# Substitutions in a nanobody against a stress-response A/B barrel protein

The target was a stress-response A/B barrel domain-containing protein from Micrococcales, possibly just one domain of it.

Target sequence: MAVFRFVPEFTSEQREHWMRLLRRLPEQIPELRGLSVGTDVLGGPASHEMAIVADFDDLEGLDAYNRHPAHQEVLRISGPVKASLATVDFEIPGES

Starting nanobody: EVQLVESGGGLVQAGGSLRLSCVASGITEELEYMAWYRQPPGNERDWVATISKFEINYADSVKGRFTVSRDNAKNTLYLQMNSLEPEDTATYYCWDYDYNIWGQGTLVTVSS

Backbone model:
């Protein structure tokens, strides 16, 4: 799970392009079993701007995802424009 | 079926230049996000450059020496490599993000 804030220079058009690339990842990376990408709907003082939830069968699948060229290209776009990133990687009961 | 075929590799002396081509076939639409990677002998495949609708990005090791361009009418991606160094010796691959396909590679050997 990851939550993001971006610098003001990251335009709406660039963000839409980046989100398109993200949403293609399950088609390219077999180990990525599920992907949810969402923009914050509340906009509170503690809110980040968007979240990603990615599902895997195990840590080998997570590692394959992290090393995949398609995922690396997504990181190459978001890296320079991240203002804040927080992550949690956890096991879901009955799915690990 | 979509295929990528690289060409233009060869032997060149240090300080020289080469231009690589990557021809895409079997496509019905413009390829929007492509990259060049290279694999030095005995090493892992390394990112070289990316071209997309919004930007062109280069690895720090090739900035100012390599230039990516494309000709959409010919469905061809180019890599212009100038001021080549022996450390640029590698098999160069082109890659398409949306299809997740690689070309077969073209070997570049830079001699001192």
């Amino acid at each position: 799970m990851a939550v993001f804030r971006f610098v003001p220079e990251f335009t709406s058009e660039q963000r839409e392009h980046w989100m398109r690339l993200l949403r293609r990842l399950p088609e390219q990376i077999p180990e990525l079993r599920g992907l949810s990408v969402g923009t914050d709907v509340l906009g509170g003082p503690a809110s980040h701007e968007m979240a990603i939830v990615a599902d895997f069968d195990d840590l080998e699948g997570l590692d394959a995802y992290n090393r995949h060229p398609a995922h690396q290209e997504v990181l190459r776009i978001s890296g320079p424009v991240k203002a804040s990133l927080a992550t949690v990687d956890f096991e879901i009961p009955g799915e690990s | 079926e979509v295929q990528l075929v690289e060409s233009g590799g060869g032997l060149v002396q240090a300080g020289g230049s080469l231009r690589l081509s990557c021809v895409a076939s079997g496509i019905t639409e413009e390829l929007e996000y492509m990259a060049w990677y290279r694999q030095p002998p005995g090493n892992e495949r390394d990112w070289v450059a990316t071209i997309s609708k919004f930007e062109i990005n280069y690895a720090d090791s090739v900035k100012g020496r390599f230039t990516v361009s494309r000709d959409n009418a010919k469905n061809t991606l180019y890599l212009q490599m100038n001021s080549l160094e022996p450390e640029d010796t590698a098999t160069y691959y082109c890659w398409d993000y949306d299809y997740n396909i690689w070309g077969q590679g073209t070997l570049v050997t830079v001699s001192s």

The site lay mainly on two helical stretches of the target, Glu13 to Gln28 and Pro69 to Ile77, which mixed charged side chains with hydrophobic ones such as Leu21. Residues are numbered sequentially along each chain, without an antibody numbering scheme.

All structures and changes in binding described here were computed, not measured. Each step altered the template, meaning the best design so far, and was judged against it.

## Step 1: A35L and F54Y

The nanobody's Ala35, in CDR1, grazed target Glu73, while Phe54, in CDR2, rested against target Glu13, Gln14 and His17. Together, A35L and F54Y scored far below the template. No reliable binding arrangement emerged. Both substitutions added bulk, so crowding at either position was plausible.

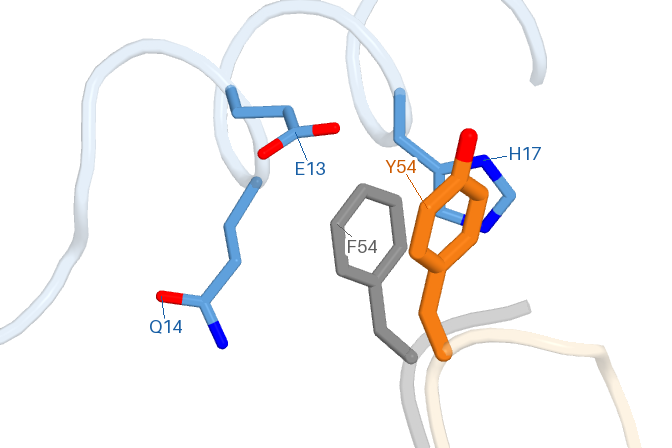
F54Y is overlaid on the earlier pose near Glu13, Gln14 and His17, with the old side chain gray, the new one orange and target residues blue. Each close-up shows one of several predicted models, with close polar atoms joined by dashes; the text follows the consensus of the predictions, so the two can differ.

## Step 2: T50K and W95L

Binder Thr50 (CDR2) hydrogen-bonded to target Glu73, and Trp95 (CDR3) covered target Pro69, Ala70 and Glu73. The variant carrying T50K and W95L scored far below the template and could not be placed with confidence. Lysine might have been too long despite its complementary charge, or leucine too small to replace the indole ring.

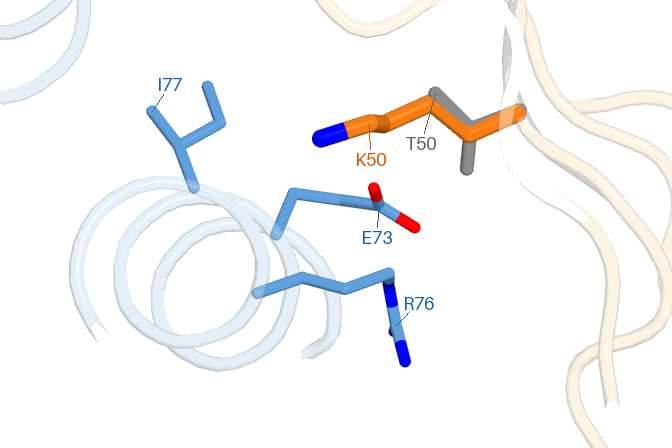
T50K is overlaid on the earlier pose near target Glu73, Arg76 and Ile77.

## Step 3: Y97F and Y99N

In CDR3, Tyr97 lay against target Leu21, Gln28, Ala70 and Glu73, hydrogen-bonding to the Leu21 backbone and, through its own backbone, to Gln28. Tyr99 had no consistent partner. With Y97F and Y99N, the design scored below the template, and its placement was uncertain. Phenylalanine lacks the hydroxyl that bonded to Leu21, a likely cost, although Tyr99 may also have supported the loop.

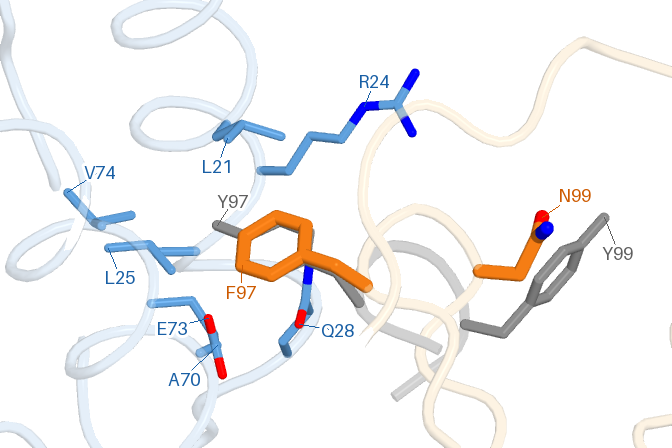
Y97F and Y99N are shown with target residues including Leu21, Gln28, Ala70 and Glu73.

## Step 4: Y33R and K53Q

Binder Tyr33 (CDR1) touched target Leu21, Glu73 and Ile77 and hydrogen-bonded to Glu73; Lys53 (CDR2) formed a salt bridge with target Glu13. Combining Y33R with K53Q scored far below the template. The prediction gave no trustworthy complex, perhaps because arginine brought a charge to a partly hydrophobic patch, though glutamine also gave up an ion pair.

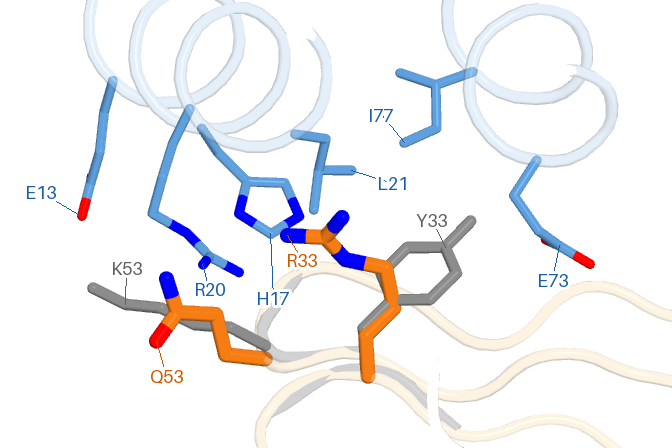
Y33R and K53Q are overlaid on the earlier pose near target Glu13, Leu21, Glu73 and Ile77.

## Step 5: E32D and Y33V

E32D shortened the CDR1 acid that paired with target Arg20, while Y33V removed the ring lying against target Leu21, Glu73 and Ile77. This design scored above the template and replaced it.

Asp32 kept the salt bridge and added packing and a hydrogen bond with target His17; Val33 touched Leu21. Binder Tyr37 lost its hydrogen bond to Glu73, and Lys53 its bridge to Glu13. The smaller residues may have let CDR1 fit more snugly, but neither could be credited alone.

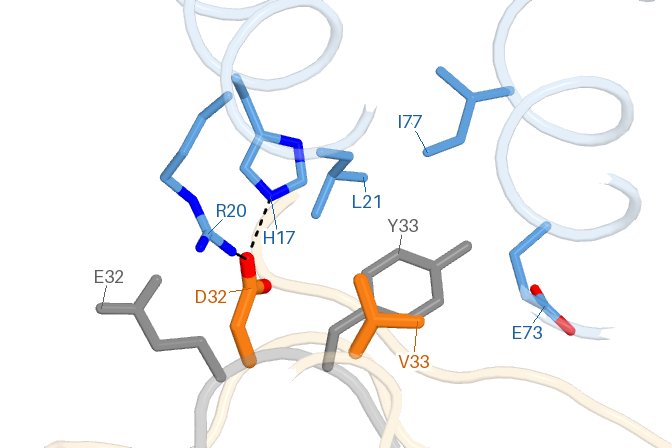
Y33V and E32D are shown with target His17, Arg20, Leu21, Glu73 and Ile77.

## Step 6: V33F

V33F put an aromatic ring where binder Val33 met target Leu21. It scored far below the template, with no dependable pose. The starting design had accommodated tyrosine here, so size alone was an incomplete explanation. A ring may have needed its hydroxyl beside target Glu73, or fitted poorly alongside Asp32.

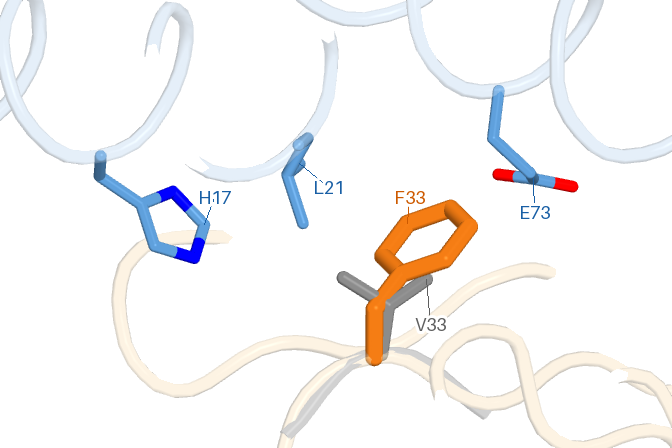
V33F is overlaid on the earlier pose near target His17, Leu21 and Glu73.

## Step 7: N57H

Binder Asn57, in CDR2, had no lasting contact with the target. N57H scored above the template and was carried forward. The histidine settled against target Arg76, while framework Trp102 lost touch with target Pro69. The imidazole ring probably offered the long arginine side chain a broader surface than asparagine could.

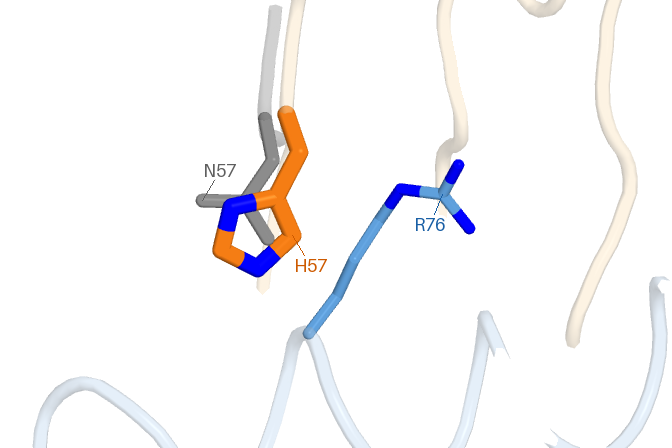
N57H is shown beside target Arg76.

## Step 8: D98S

Asp98, in CDR3, formed salt bridges with target Arg20 and Arg24, and also met Arg24 through packing and a backbone hydrogen bond. D98S left the design scoring far below the template. Serine retained only a hydrogen bond to Arg24, and binder His57 came away from target Arg76. The likely cause was the loss of a negative charge serving two arginines.

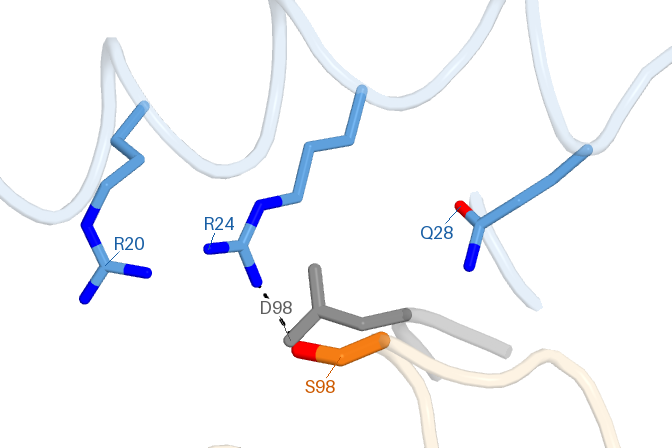
D98S is shown with target Arg20, Arg24 and Gln28.

## Step 9: T50V and E55V

In CDR2, Thr50 touched and hydrogen-bonded to target Glu73, whereas Glu55 only brushed target Gln14, Arg76 and Ile77. The pair T50V and E55V scored below the template.

Val55 reached Ile77, and Val50 still touched Glu73 but could not hydrogen-bond to it. Contacts shifted nearby: framework Tyr37 and Trp47 gained hydrogen bonds to Glu73, while His57 left Arg76. Those new bonds may not have made up for the missing hydroxyl at position 50.

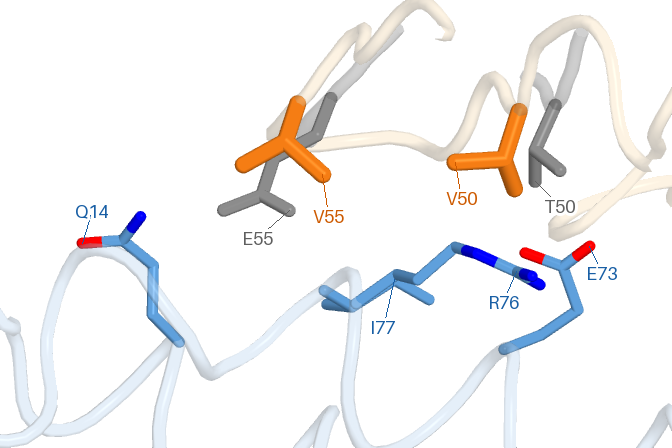
T50V and E55V are shown with target Gln14, Glu73, Arg76 and Ile77.

## Step 10: F54A

F54A reduced the binder ring resting on target Glu13, Gln14 and His17 to a methyl group. The result scored far below the template, and no convincing complex was predicted. As a lone substitution, it suggested that the ring's broad contact with this helix helped anchor the nanobody.

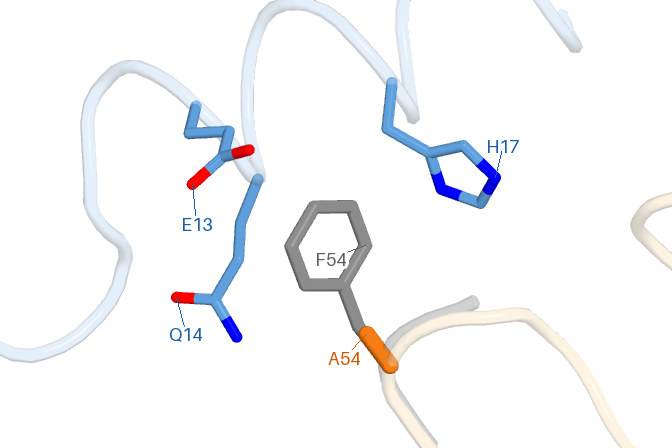
F54A is overlaid on the earlier pose near target Glu13, Gln14 and His17.

## Step 11: T50S and E55F

T50S trimmed a methyl from the binder residue bonded to target Glu73, and E55F replaced the acid that skimmed target Gln14, Arg76 and Ile77. Scoring above the template, this variant became the new one.

Ser50 preserved the hydrogen bond, and Phe55 nestled against target Phe10, Gln14 and Ile77. Binder His57 gained contact with Ile77 and a hydrogen bond to the Arg76 backbone. The ring probably filled a hydrophobic patch that suited glutamate poorly, although serine's share was not isolated.

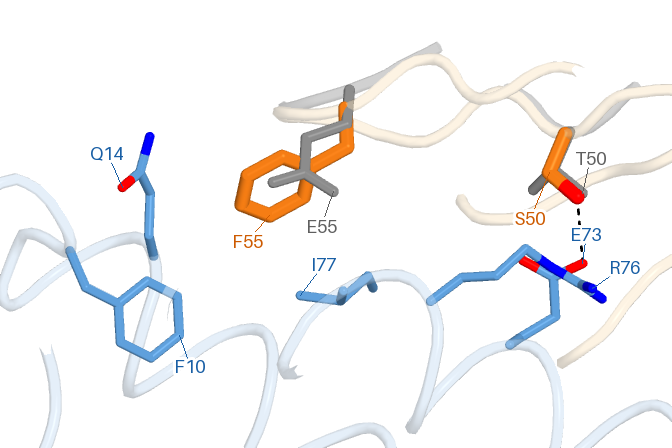
E55F and T50S are shown with target Phe10, Gln14, Glu73, Arg76 and Ile77.

## Step 12: D32W

Binder Asp32 touched and hydrogen-bonded to target His17 and paired with target Arg20. D32W scored below the template. Tryptophan lay against both residues but made neither polar interaction. Binder Asp98 also lost its bridge to Arg20, and Phe55 traded target Phe10 for His17. Bulk apparently could not stand in for charge here.

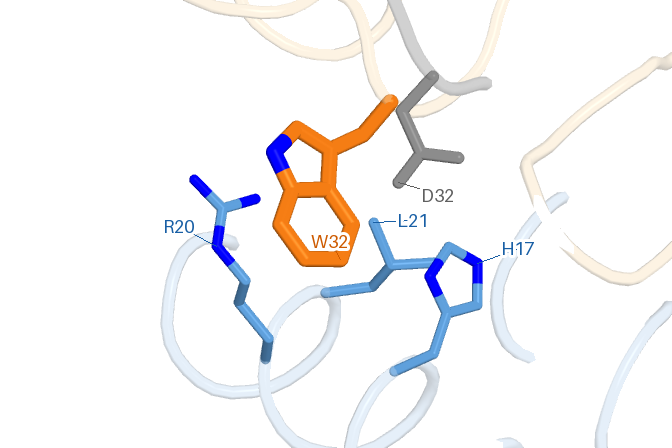
D32W is shown with target His17, Arg20 and Leu21.

## Step 13: D32S and S52A

D32S changed the same partner of target His17 and Arg20, while S52A altered a CDR2 serine at the fringe of His17. Their combination scored below the template. Both new residues made only faint contact, and although binder Asn100 gained a hydrogen bond to target His68, Asp98 again lost Arg20. The missing acid at position 32 was the likelier cause.

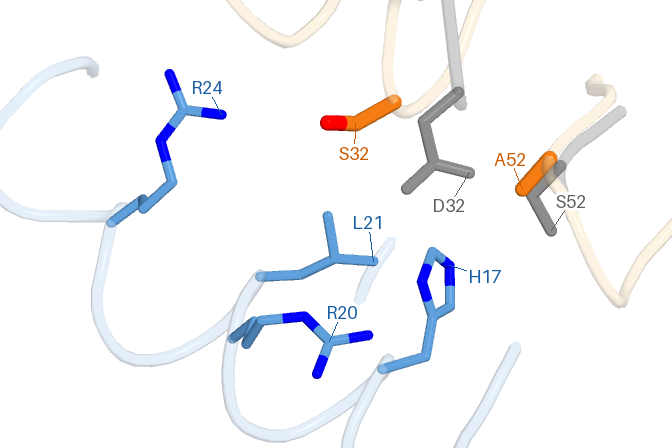
D32S and S52A are shown with target His17, Arg20, Leu21 and Arg24.

## Step 14: S50T and H57D

Binder Ser50 hydrogen-bonded to target Glu73, and His57 lay against target Arg76 and Ile77, bonding to the Arg76 backbone. S50T with H57D scored far below the template.

The nanobody adopted a different pose, with Asp57 forming a salt bridge to target Arg24 and Thr50 grazing His17. Earlier templates had tolerated threonine, so suspicion fell on the aspartate, which removed a ring and may have favored the other arginine.

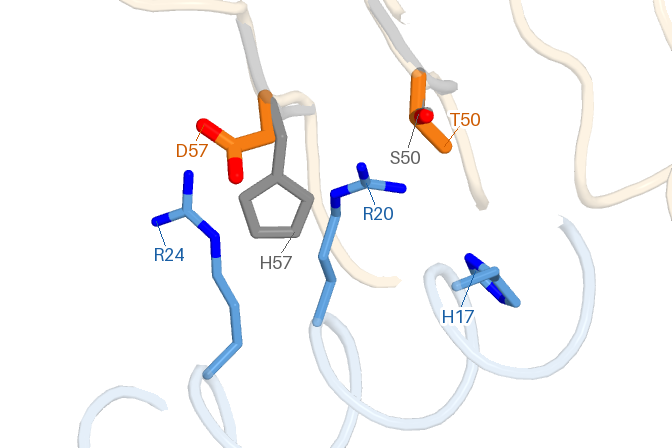
H57D and S50T are shown near target His17, Arg20 and Arg24, with the old binder overlaid on the new pose.

## Step 15: F54T and W95L

F54T and W95L replaced two binder rings, the first on target Glu13, Gln14 and His17, the second on target Pro69, Ala70 and Glu73. The design scored far below the template and had no credible pose. Step 10 suggested that shrinking Phe54 could have been enough, leaving the cost of Leu95 unresolved.

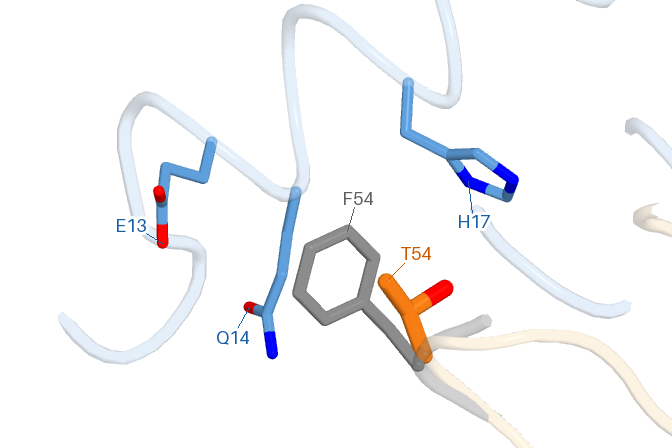
F54T is overlaid on the earlier pose near target Glu13, Gln14 and His17.

## Step 16: D32F and F55Y

D32F removed the binder acid engaging target His17 and Arg20, and F55Y added a hydroxyl to the ring against target Phe10, Gln14 and Ile77. This pairing scored far below the template.

Phe32 touched His17, Arg20 and Leu21 without polar bonds. Tyr55 kept Ile77 and hydrogen-bonded to Glu73 but left Phe10 and Gln14, while binder His57 lost its hydrogen bond and its Ile77 contact. Both the lost charge and the shifted ring may have contributed.

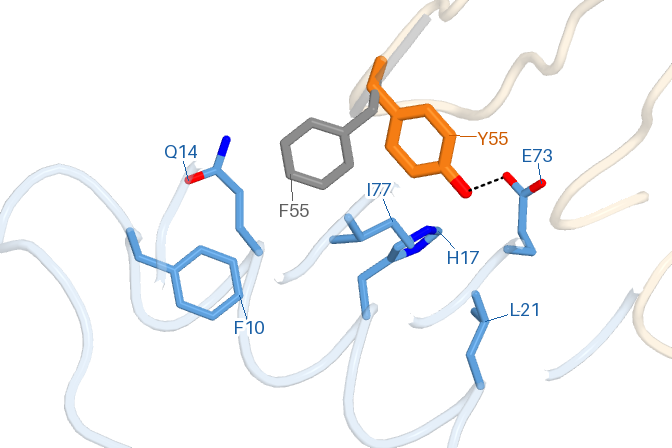
F55Y is shown with target residues including Phe10, Gln14, Glu73 and Ile77.

## The resulting design and what the target wants

The best design came from step 11 and carried E32D, Y33V, T50S, E55F and N57H. It scored far above the starting nanobody, with a confidently predicted interface.

Final nanobody: EVQLVESGGGLVQAGGSLRLSCVASGITEELDVMAWYRQPPGNERDWVASISKFFIHYADSVKGRFTVSRDNAKNTLYLQMNSLEPEDTATYYCWDYDYNIWGQGTLVTVSS

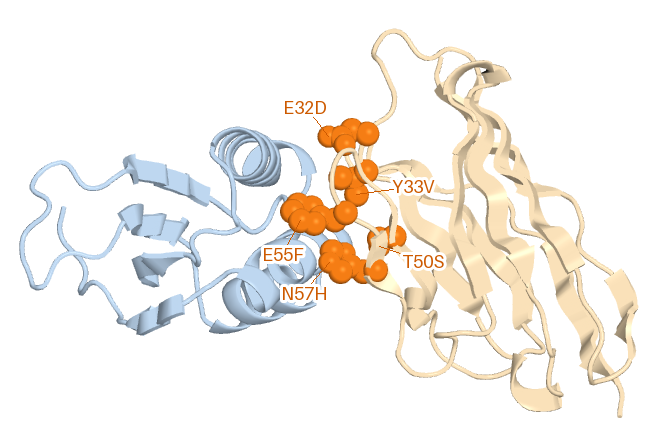
The final complex is shown with the target pale blue, the binder pale orange and the side chains that differ from the start as orange spheres.

The predictions favored acids at binder positions 32 and 98, facing target His17, Arg20 and Arg24, and a compact valine at 33 against Leu21. In CDR2, they favored a small hydroxyl-bearing residue at 50 for Glu73, phenylalanine at 54 against Glu13, Gln14 and His17, another at 55 against Phe10 and Ile77, and histidine at 57 beside Arg76. Trp95 and Tyr97 were best retained, covering the surface from Pro69 across to Leu21, though neither was changed alone.

The clearest things to avoid were removing either acid, shrinking Phe54 and placing phenylalanine at 33. Paired substitutions also cautioned, less decisively, against valine or lysine at 50, an acid at 57 and tyrosine at 54 or 55.